# Designing a minibinder against the flagellar protein FliJ

Target, FliJ from Burkholderiaceae: MKKRQQFETARAIAALRQLQLERARMDTLRVAQAYDSSVAHEQSLQSNLDAHLDGWRDAMQASGGLSPSLAANWSGAAGSIRAACVDARQCTQNAADQLEQQRAAMARHEQQAEHARNAVGRAKRQFERHCDEQRASRIEDMYLSQENRA

Starting binder, 68 residues: MRKEEIIEELVYAFKTGDDEFVRKLRKYSRYMSSDDSYFLIQAVAAYAEARANGASAEEFREYLRRLM

Predicted structure:
């Protein structure tokens, strides 16, 4: 009776830990996808800035009436794109931190699920041994009862 | 390329005039990386503003040093 309850309890705990691990795996995937999206956004903004600066350099090489005022017309957009790059870099750093924290959480859930699974194995062997001992005792009792009838 | 050297050449161009400043822009823009180009485009905006406000060469130099 008590060994059966211990086995059933160990199985219930292991099932719970496995569900917790599967949730942690899904959360890790979600956070990793958010990080990847943030990196892609940051790279797109950097490409926009690079393209804007390339256009400016091409304009500086073009023949014709270039003045400092005309060359300066490019600076407003460059500043705006650069500010967006700085903000995106910070967002990527924040997402990277969240991913690191989530990976650590998932590792803890993996360890807990492994421990619970090992505990099920031990409890199962103890329950099976208990059942074998009770069956052997009942067989012996039956044999002794038959001997005494005679 | 060191930013201090660029600043001093741009200050010299400021003392000389717009034609010299444009020549320096074309020189540097040909060879600069994108990161250094951002500094240069902001320096051009500073030049245009300093000219519009009648700033001295020393005021322009200080403005450029704040961009670093």
């Amino acid at each position: 009776m008590k060994k059966r309850q211990q086995f059933e309890t160990a199985r219930a705990i292991a099932a719970l830990r496995q569900l917790q691990l599967e949730r942690a795996r899904m959360d890790t995937l979600r956070v990793a996808q958010a990080y990847d999206s943030s990196v892609a956004h940051e790279q797109s903004l950097q490409s926009n800035l690079d393209a804007h600066l390339d256009g400016w350099r091409d304009a500086m090489q073009a023949s014709g009436g270039l003045s400092p005022s005309l060359a300066a017309n490019w600076s407003g957009a460059a500043g705006s794109i650069r500010a967006a790059c700085v903000d995106a870099r910070q967002c990527t750093q924040n997402a990277a931190d969240q991913l690191e924290q989530q990976r650590a959480a998932m590792a803890r859930h993996e360890q807990q699920a492994e421990h619970a699974r090992n505990a099920v194995g031990r409890a199962k062997r103890q329950f099976e041994r208990h059942c074998d001992e009770q069956r052997a005792s009942r067989i012996e009792d039956m044999y002794l009862s038959q001997e005494n009838r005679a | 390329m060191r930013k201090e050297e660029i600043i001093e050449e741009l200050v010299y161009a400021f003392k000389t005039g717009d034609d010299e400043f444009v020549r320096k822009l074309r020189k540097y823009s040909r060879y600069m990386s994108s990161d250094d180009s951002y500094f240069l485009i902001q320096a051009v905006a500073a030049y245009a503003e300093a000219r519009a406000n009648g700033a001295s060469a020393e005021e322009f130099r200080e403005y450029l040093r704040r961009l670093m």

The site on FliJ spans two helical stretches and the loop between them. The first stretch carries D50, L53, W56, R57, M60 and Q61. The loop supplies L66 and S67, and the second stretch runs from P68 through W74 and S75 to R82. The binder meets this surface with its second and third helices. Below, residues numbered 48 or lower belong to the binder, and all higher numbers belong to the target.

All structures and binding outcomes described here are computed, not measured. Each variant is made from the running best, initially the starting design, and compared with it.

## R26->F and Y38->T

Binder R26, in helix 2, hydrogen bonds to the backbone of target M60 and A62 and also contacts Q61 and L66. Y38, in helix 3, lies against target A78, G79 and R82.

The variant is expected to be a much weaker binder and is set aside. No reliable pose emerges. Phenylalanine lacks arginine's hydrogen bond donors and threonine covers far less surface than tyrosine, so either change could be responsible.

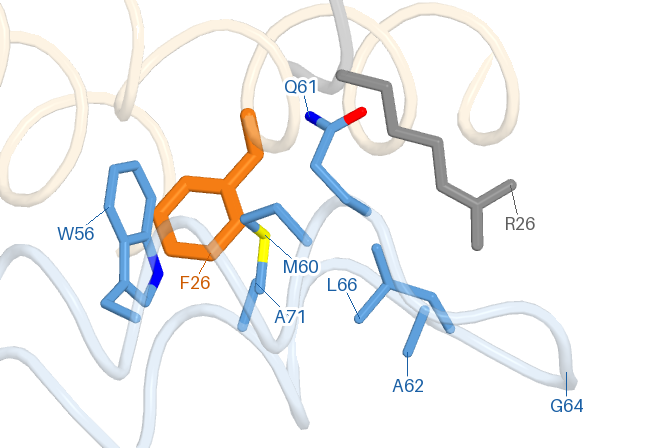
R26->F overlaid on the earlier pose near target M60, Q61, A62 and L66, with the old side chain gray, the new one orange and target residues blue. Here and below, any dashes link polar atoms that lie close in one sampled model; the text follows the consensus of the predictions, so the two can differ.

## R30->M, S37->A and I41->N

Binder R30 hydrogen bonds to target Q61. In helix 3, S37 touches L53 and hydrogen bonds to R57, while I41 nestles among W56, W74, S75 and A78.

This combination ranks far worse and is dropped. Its placement on the target is uncertain. Giving up two hydrogen bonding side chains and a nonpolar one at once may be too much, but their separate costs are unknown.

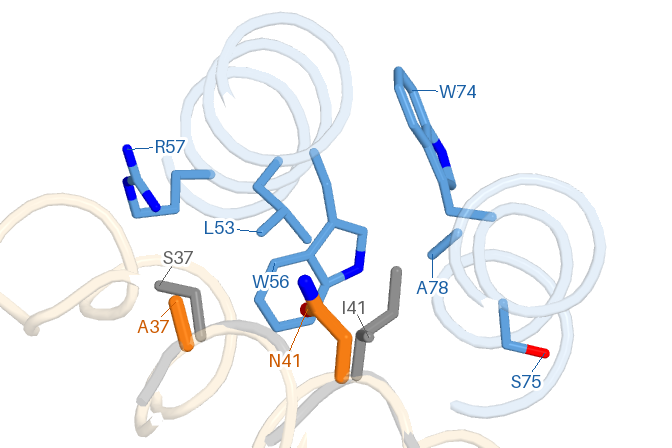
I41->N and S37->A overlaid on the earlier pose, with target L53, W56, R57 and W74.

## Y38->F

This change removes only the hydroxyl from the binder ring that rests on target A78, G79 and R82.

The variant underperforms in silico, with no dependable pose, and Y38 stays. The hydroxyl appears to matter, although the starting contacts show no hydrogen bond that would explain why.

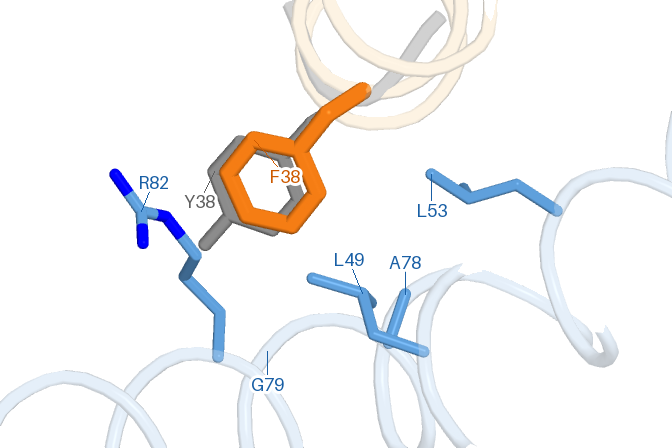
Y38->F beside target A78, G79 and R82.

## S34->N

Binder S34, early in helix 3, only grazes target D50, L53 and R57.

The change is expected to enhance affinity, and the variant becomes the running best. N34 hydrogen bonds to both D50 and R57 and packs against L53. Asparagine reaches farther than serine, and its amide both donates and accepts hydrogen bonds, which probably suits a patch with acidic and basic residues side by side.

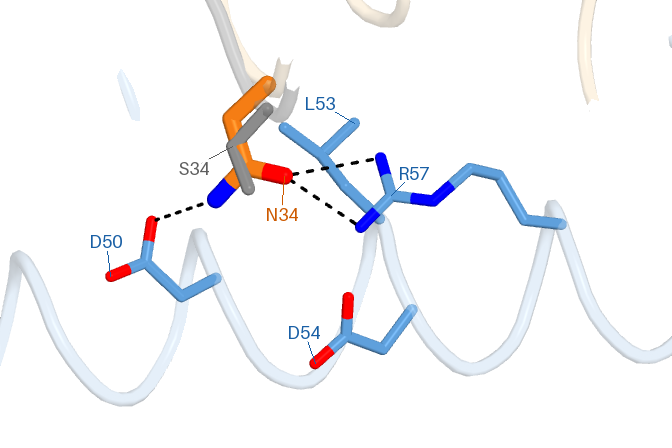
S34->N among target D50, L53, D54 and R57.

## K24->R, S37->L and I41->N

Binder K24, in helix 2, makes no lasting contact with FliJ. S37 hydrogen bonds to target R57, and I41 packs against W56, W74, S75 and A78.

The variant ranks about level with the running best and is not adopted. R24 also stays clear of the target. L37 lies across L53, W56 and R57, while N41 touches L53, W56 and S75, and binder D35 gains a salt bridge to R82. Asparagine at 41 is thus tolerated here, perhaps because leucine supplies nonpolar surface one helical turn away.

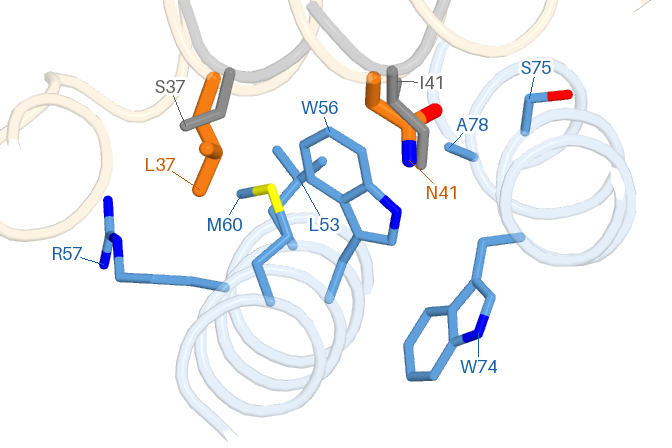
I41->N and S37->L near target L53, W56, R57 and S75.

## F21->Y and V22->M

Both binder positions lie in helix 2. F21 rests on target P68, and V22 on L66, S67 and P68.

Together the changes are expected to reduce affinity sharply, and neither is kept. Y21 has no stable contact, and M22 reaches only L66. Binder R26 also loses its hydrogen bonds to the backbone of A62 and G64. Helix 2 seems to lose its fit along the target loop, and new contacts from helix 3 do not make up for it.

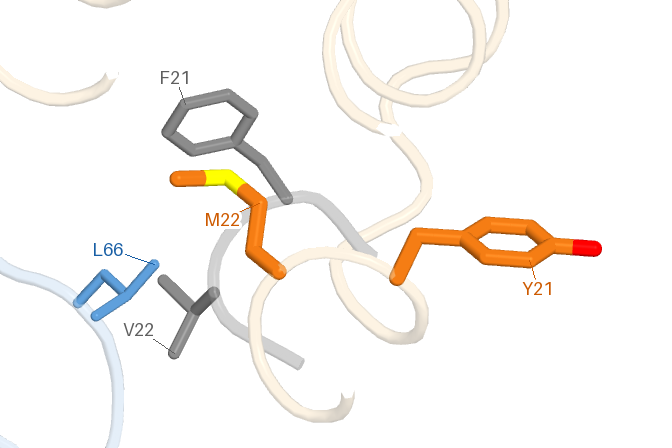
V22->M and F21->Y near target L66, with the earlier binder overlaid on the new pose.

## S37->L, I41->V and A48->F

These positions run along one face of binder helix 3. S37 hydrogen bonds to target R57, I41 contacts W56, W74, S75 and A78, and A48 scarcely reaches A72.

The variant outperforms the running best in silico, and all three changes carry forward. L37 covers L53, W56 and R57, and the smaller V41 retains W56, W74 and S75. F48 spreads over L66, S67, P68 and A71, while binder D18 and F21 release P68. A longer nonpolar face on helix 3 is a plausible reason, though no single change can claim the gain.

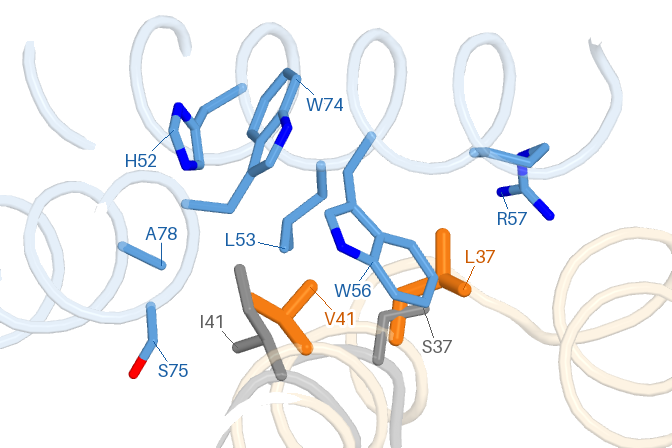
I41->V and S37->L against target L53, W56, R57, W74 and S75.

## L25->Y, N34->D and Q42->N

Binder L25 packs against target M60. N34 now hydrogen bonds to D50, D54 and R57, and Q42 to the side chain and backbone of S75.

The result ranks much worse, lacks a trustworthy pose and is discarded. Aspartate at 34 would put a negative charge beside two target aspartates and remove the amide donor. The shorter N42 may also fall short of S75, and Y25 may crowd M60.

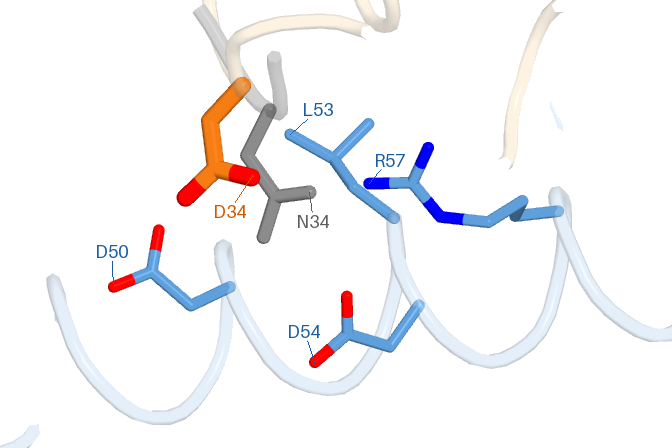
N34->D overlaid on the earlier pose, with target D50, L53, D54 and R57.

## A45->T

Binder A45, in helix 3, makes only glancing contact with target A71 and S75.

This variant is expected to be a far weaker binder, so alanine remains. T45 forms a hydrogen bond to S75, but binder Q42 loses its bonds to that residue and V41 loses contact with W74. The branched side chain probably disturbs a close fit, showing that a new hydrogen bond can cost more than it brings.

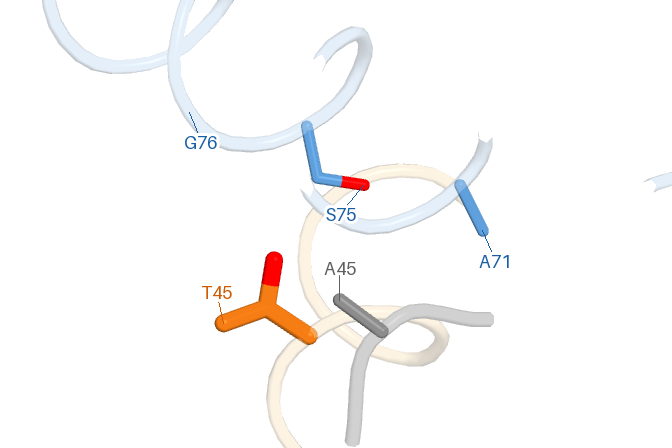
A45->T next to target A71, S75 and G76.

## L25->E, N34->S and F48->L

Binder L25 touches target M60, N34 bonds to D50, D54 and R57, and F48 covers L66, S67, P68 and A71.

The variant underperforms badly in silico and is rejected. No convincing pose is found. Returning to serine undoes an earlier gain, which likely contributes. The charge beside M60 and the loss of the ring at 48 could add to the damage.

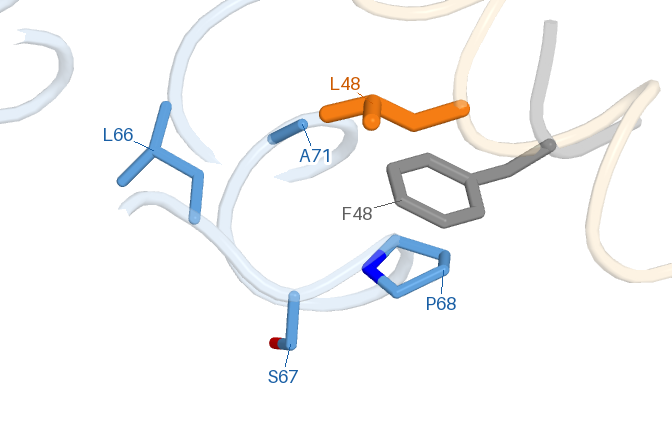
F48->L beside target L66, S67, P68 and A71.

## L25->Q, R26->H and R30->E

All three changes fall in binder helix 2. L25 contacts target M60, R26 hydrogen bonds with M60 and Q61, and R30 bonds to Q61.

Predicted affinity is essentially unchanged, and the running best stands. Q25 packs against Q61, while H26 and E30 only brush M60 and R57. Binder R23, however, forms new hydrogen bonds to the backbone of G64 and L66. These may offset the losses, suggesting that helix 2 has more than one way to engage the loop.

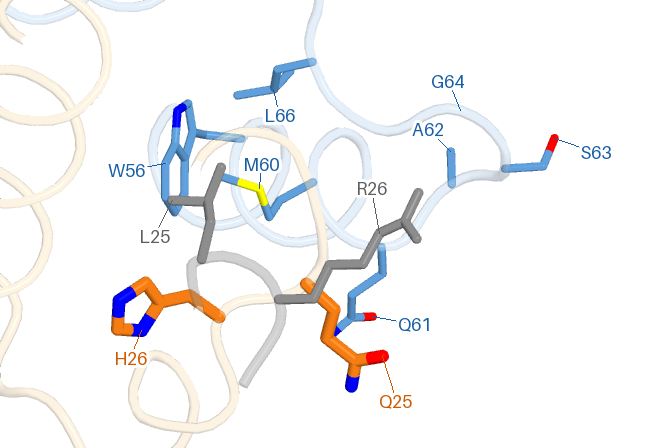
R26->H and L25->Q near target M60, Q61, G64 and L66.

## F48->H

Binder F48 lays its ring over target L66, S67, P68 and A71.

Histidine here is expected to reduce affinity greatly and is not retained. H48 hydrogen bonds to the P68 backbone and touches P68, S69 and A72, leaving L66, S67 and A71. Once again, binder Q42 loses its bonds to S75 and V41 its contact with W74. The smaller, more polar ring seems a poor match for this largely nonpolar patch, with effects that spread along helix 3.

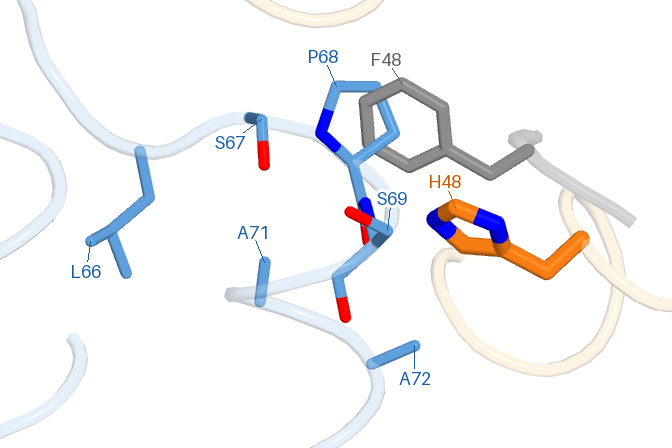
F48->H with target L66, S67, P68, S69, A71 and A72.

## L37->F

Binder L37 packs against target L53, W56 and R57.

The variant ranks about the same, so leucine stays. F37 keeps those partners and adds M60, but binder L40 and V41 both lose contact with W56. The larger ring appears to gain packing at its neighbors' expense.

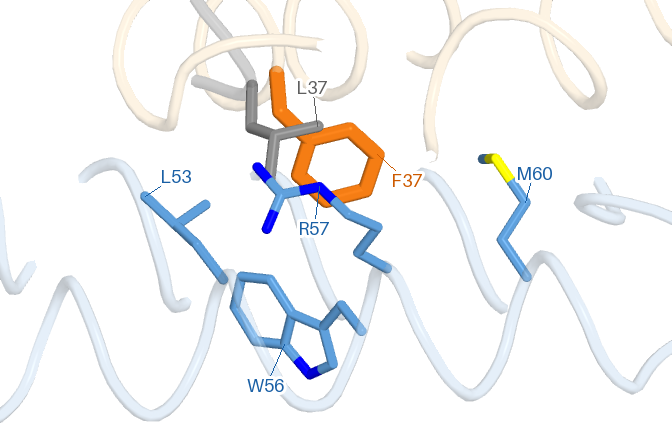
L37->F against target L53, W56, R57 and M60.

## R30->L, L37->Y and Q42->S

Binder R30 hydrogen bonds to target Q61, L37 lies on L53, W56 and R57, and Q42 bonds to S75.

This variant is expected to be a much weaker binder, has no well-defined pose and goes no further. Other variants tolerate losing R30 or placing a ring at 37. Suspicion therefore falls on the shortened side chain at 42 or the tyrosine hydroxyl, though neither is tested alone.

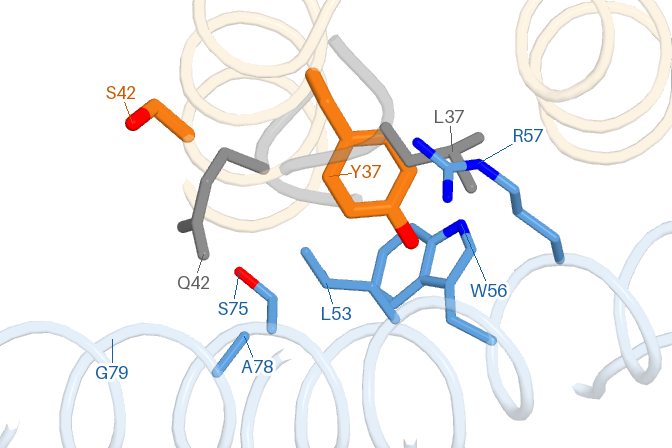
L37->Y and Q42->S overlaid on the earlier pose, with target L53, W56, R57 and S75.

## M32->A and V44->A

Binder M32, in the loop between helices 2 and 3, hydrogen bonds to target R57 through its backbone. V44, in helix 3, touches W56.

The variant ranks better and becomes the running best. Both alanines preserve those contacts. Binder S29 switches its hydrogen bond from Q61 to W56 and R26 packs against M60, while L37 and L40 lose contact with W56. Less bulk may let the helices settle differently around the tryptophan, but the contacts do not clearly explain the gain.

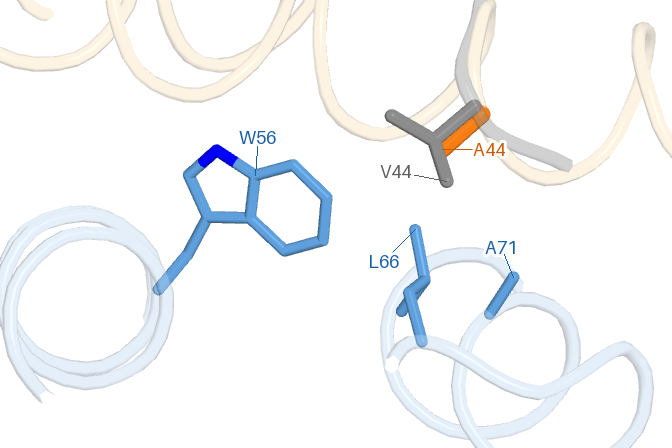
V44->A near target W56, L66 and A71.

## A32->E

Binder A32 meets target R57 through a backbone hydrogen bond.

The change is expected to leave affinity about the same and is not carried forward. E32 keeps the backbone bond and forms no salt bridge with R57. Methionine, alanine and glutamate all make this same contact, so the side chain probably contributes little directly.

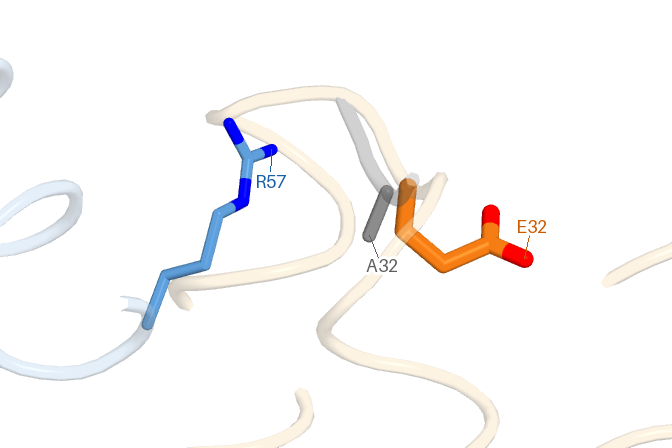
A32->E beside target R57.

## The final design

The best design overall carries M32->A, S34->N, S37->L, I41->V, V44->A and A48->F. It ranks far better than the start, and its interface is predicted with confidence.

Final binder: MRKEEIIEELVYAFKTGDDEFVRKLRKYSRYASNDDLYFLVQAAAAYFEARANGASAEEFREYLRRLM

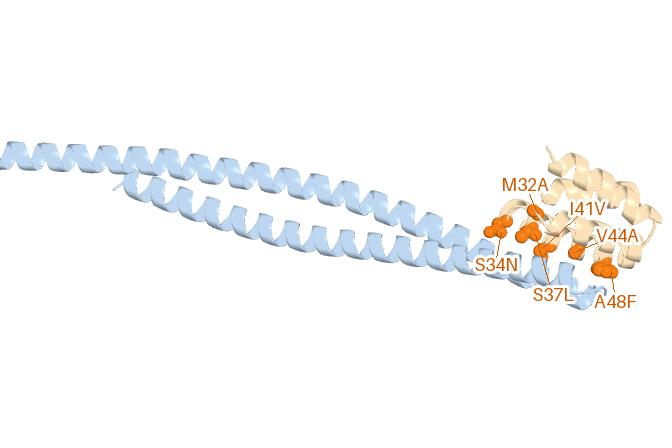
The final complex, with FliJ pale blue, the binder pale orange and side chains that differ from the start shown as orange spheres.

## What FliJ wants from a binder

The predictions favor a mostly nonpolar face on binder helix 3, supported by well-placed amides. Leucine at 37 covers target L53 and R57, with phenylalanine doing about as well. Valine at 41 meets W56, W74 and S75, and phenylalanine at 48 covers L66 through P68 and A71. Tyrosine is preferred at 38, against A78, G79 and R82. Asparagine at 34 suits the charged patch around D50, and glutamine at 42 reaches S75. Alanine fits at 44 and 45.

Helix 2 adds nonpolar contacts from V22 and L25 to target L66, W56 and M60, and hydrogen bonds from R26, S29 and R30 along W56 through Q61. Positions 25, 26 and 30 allow some substitution, as does loop position 32.

The clearest changes to avoid, each tested alone, are phenylalanine at 38, threonine at 45 and histidine at 48. Combined changes also argue, less firmly, against an acid at 34, a shorter side chain at 42 and the pairing of Y21 with M22.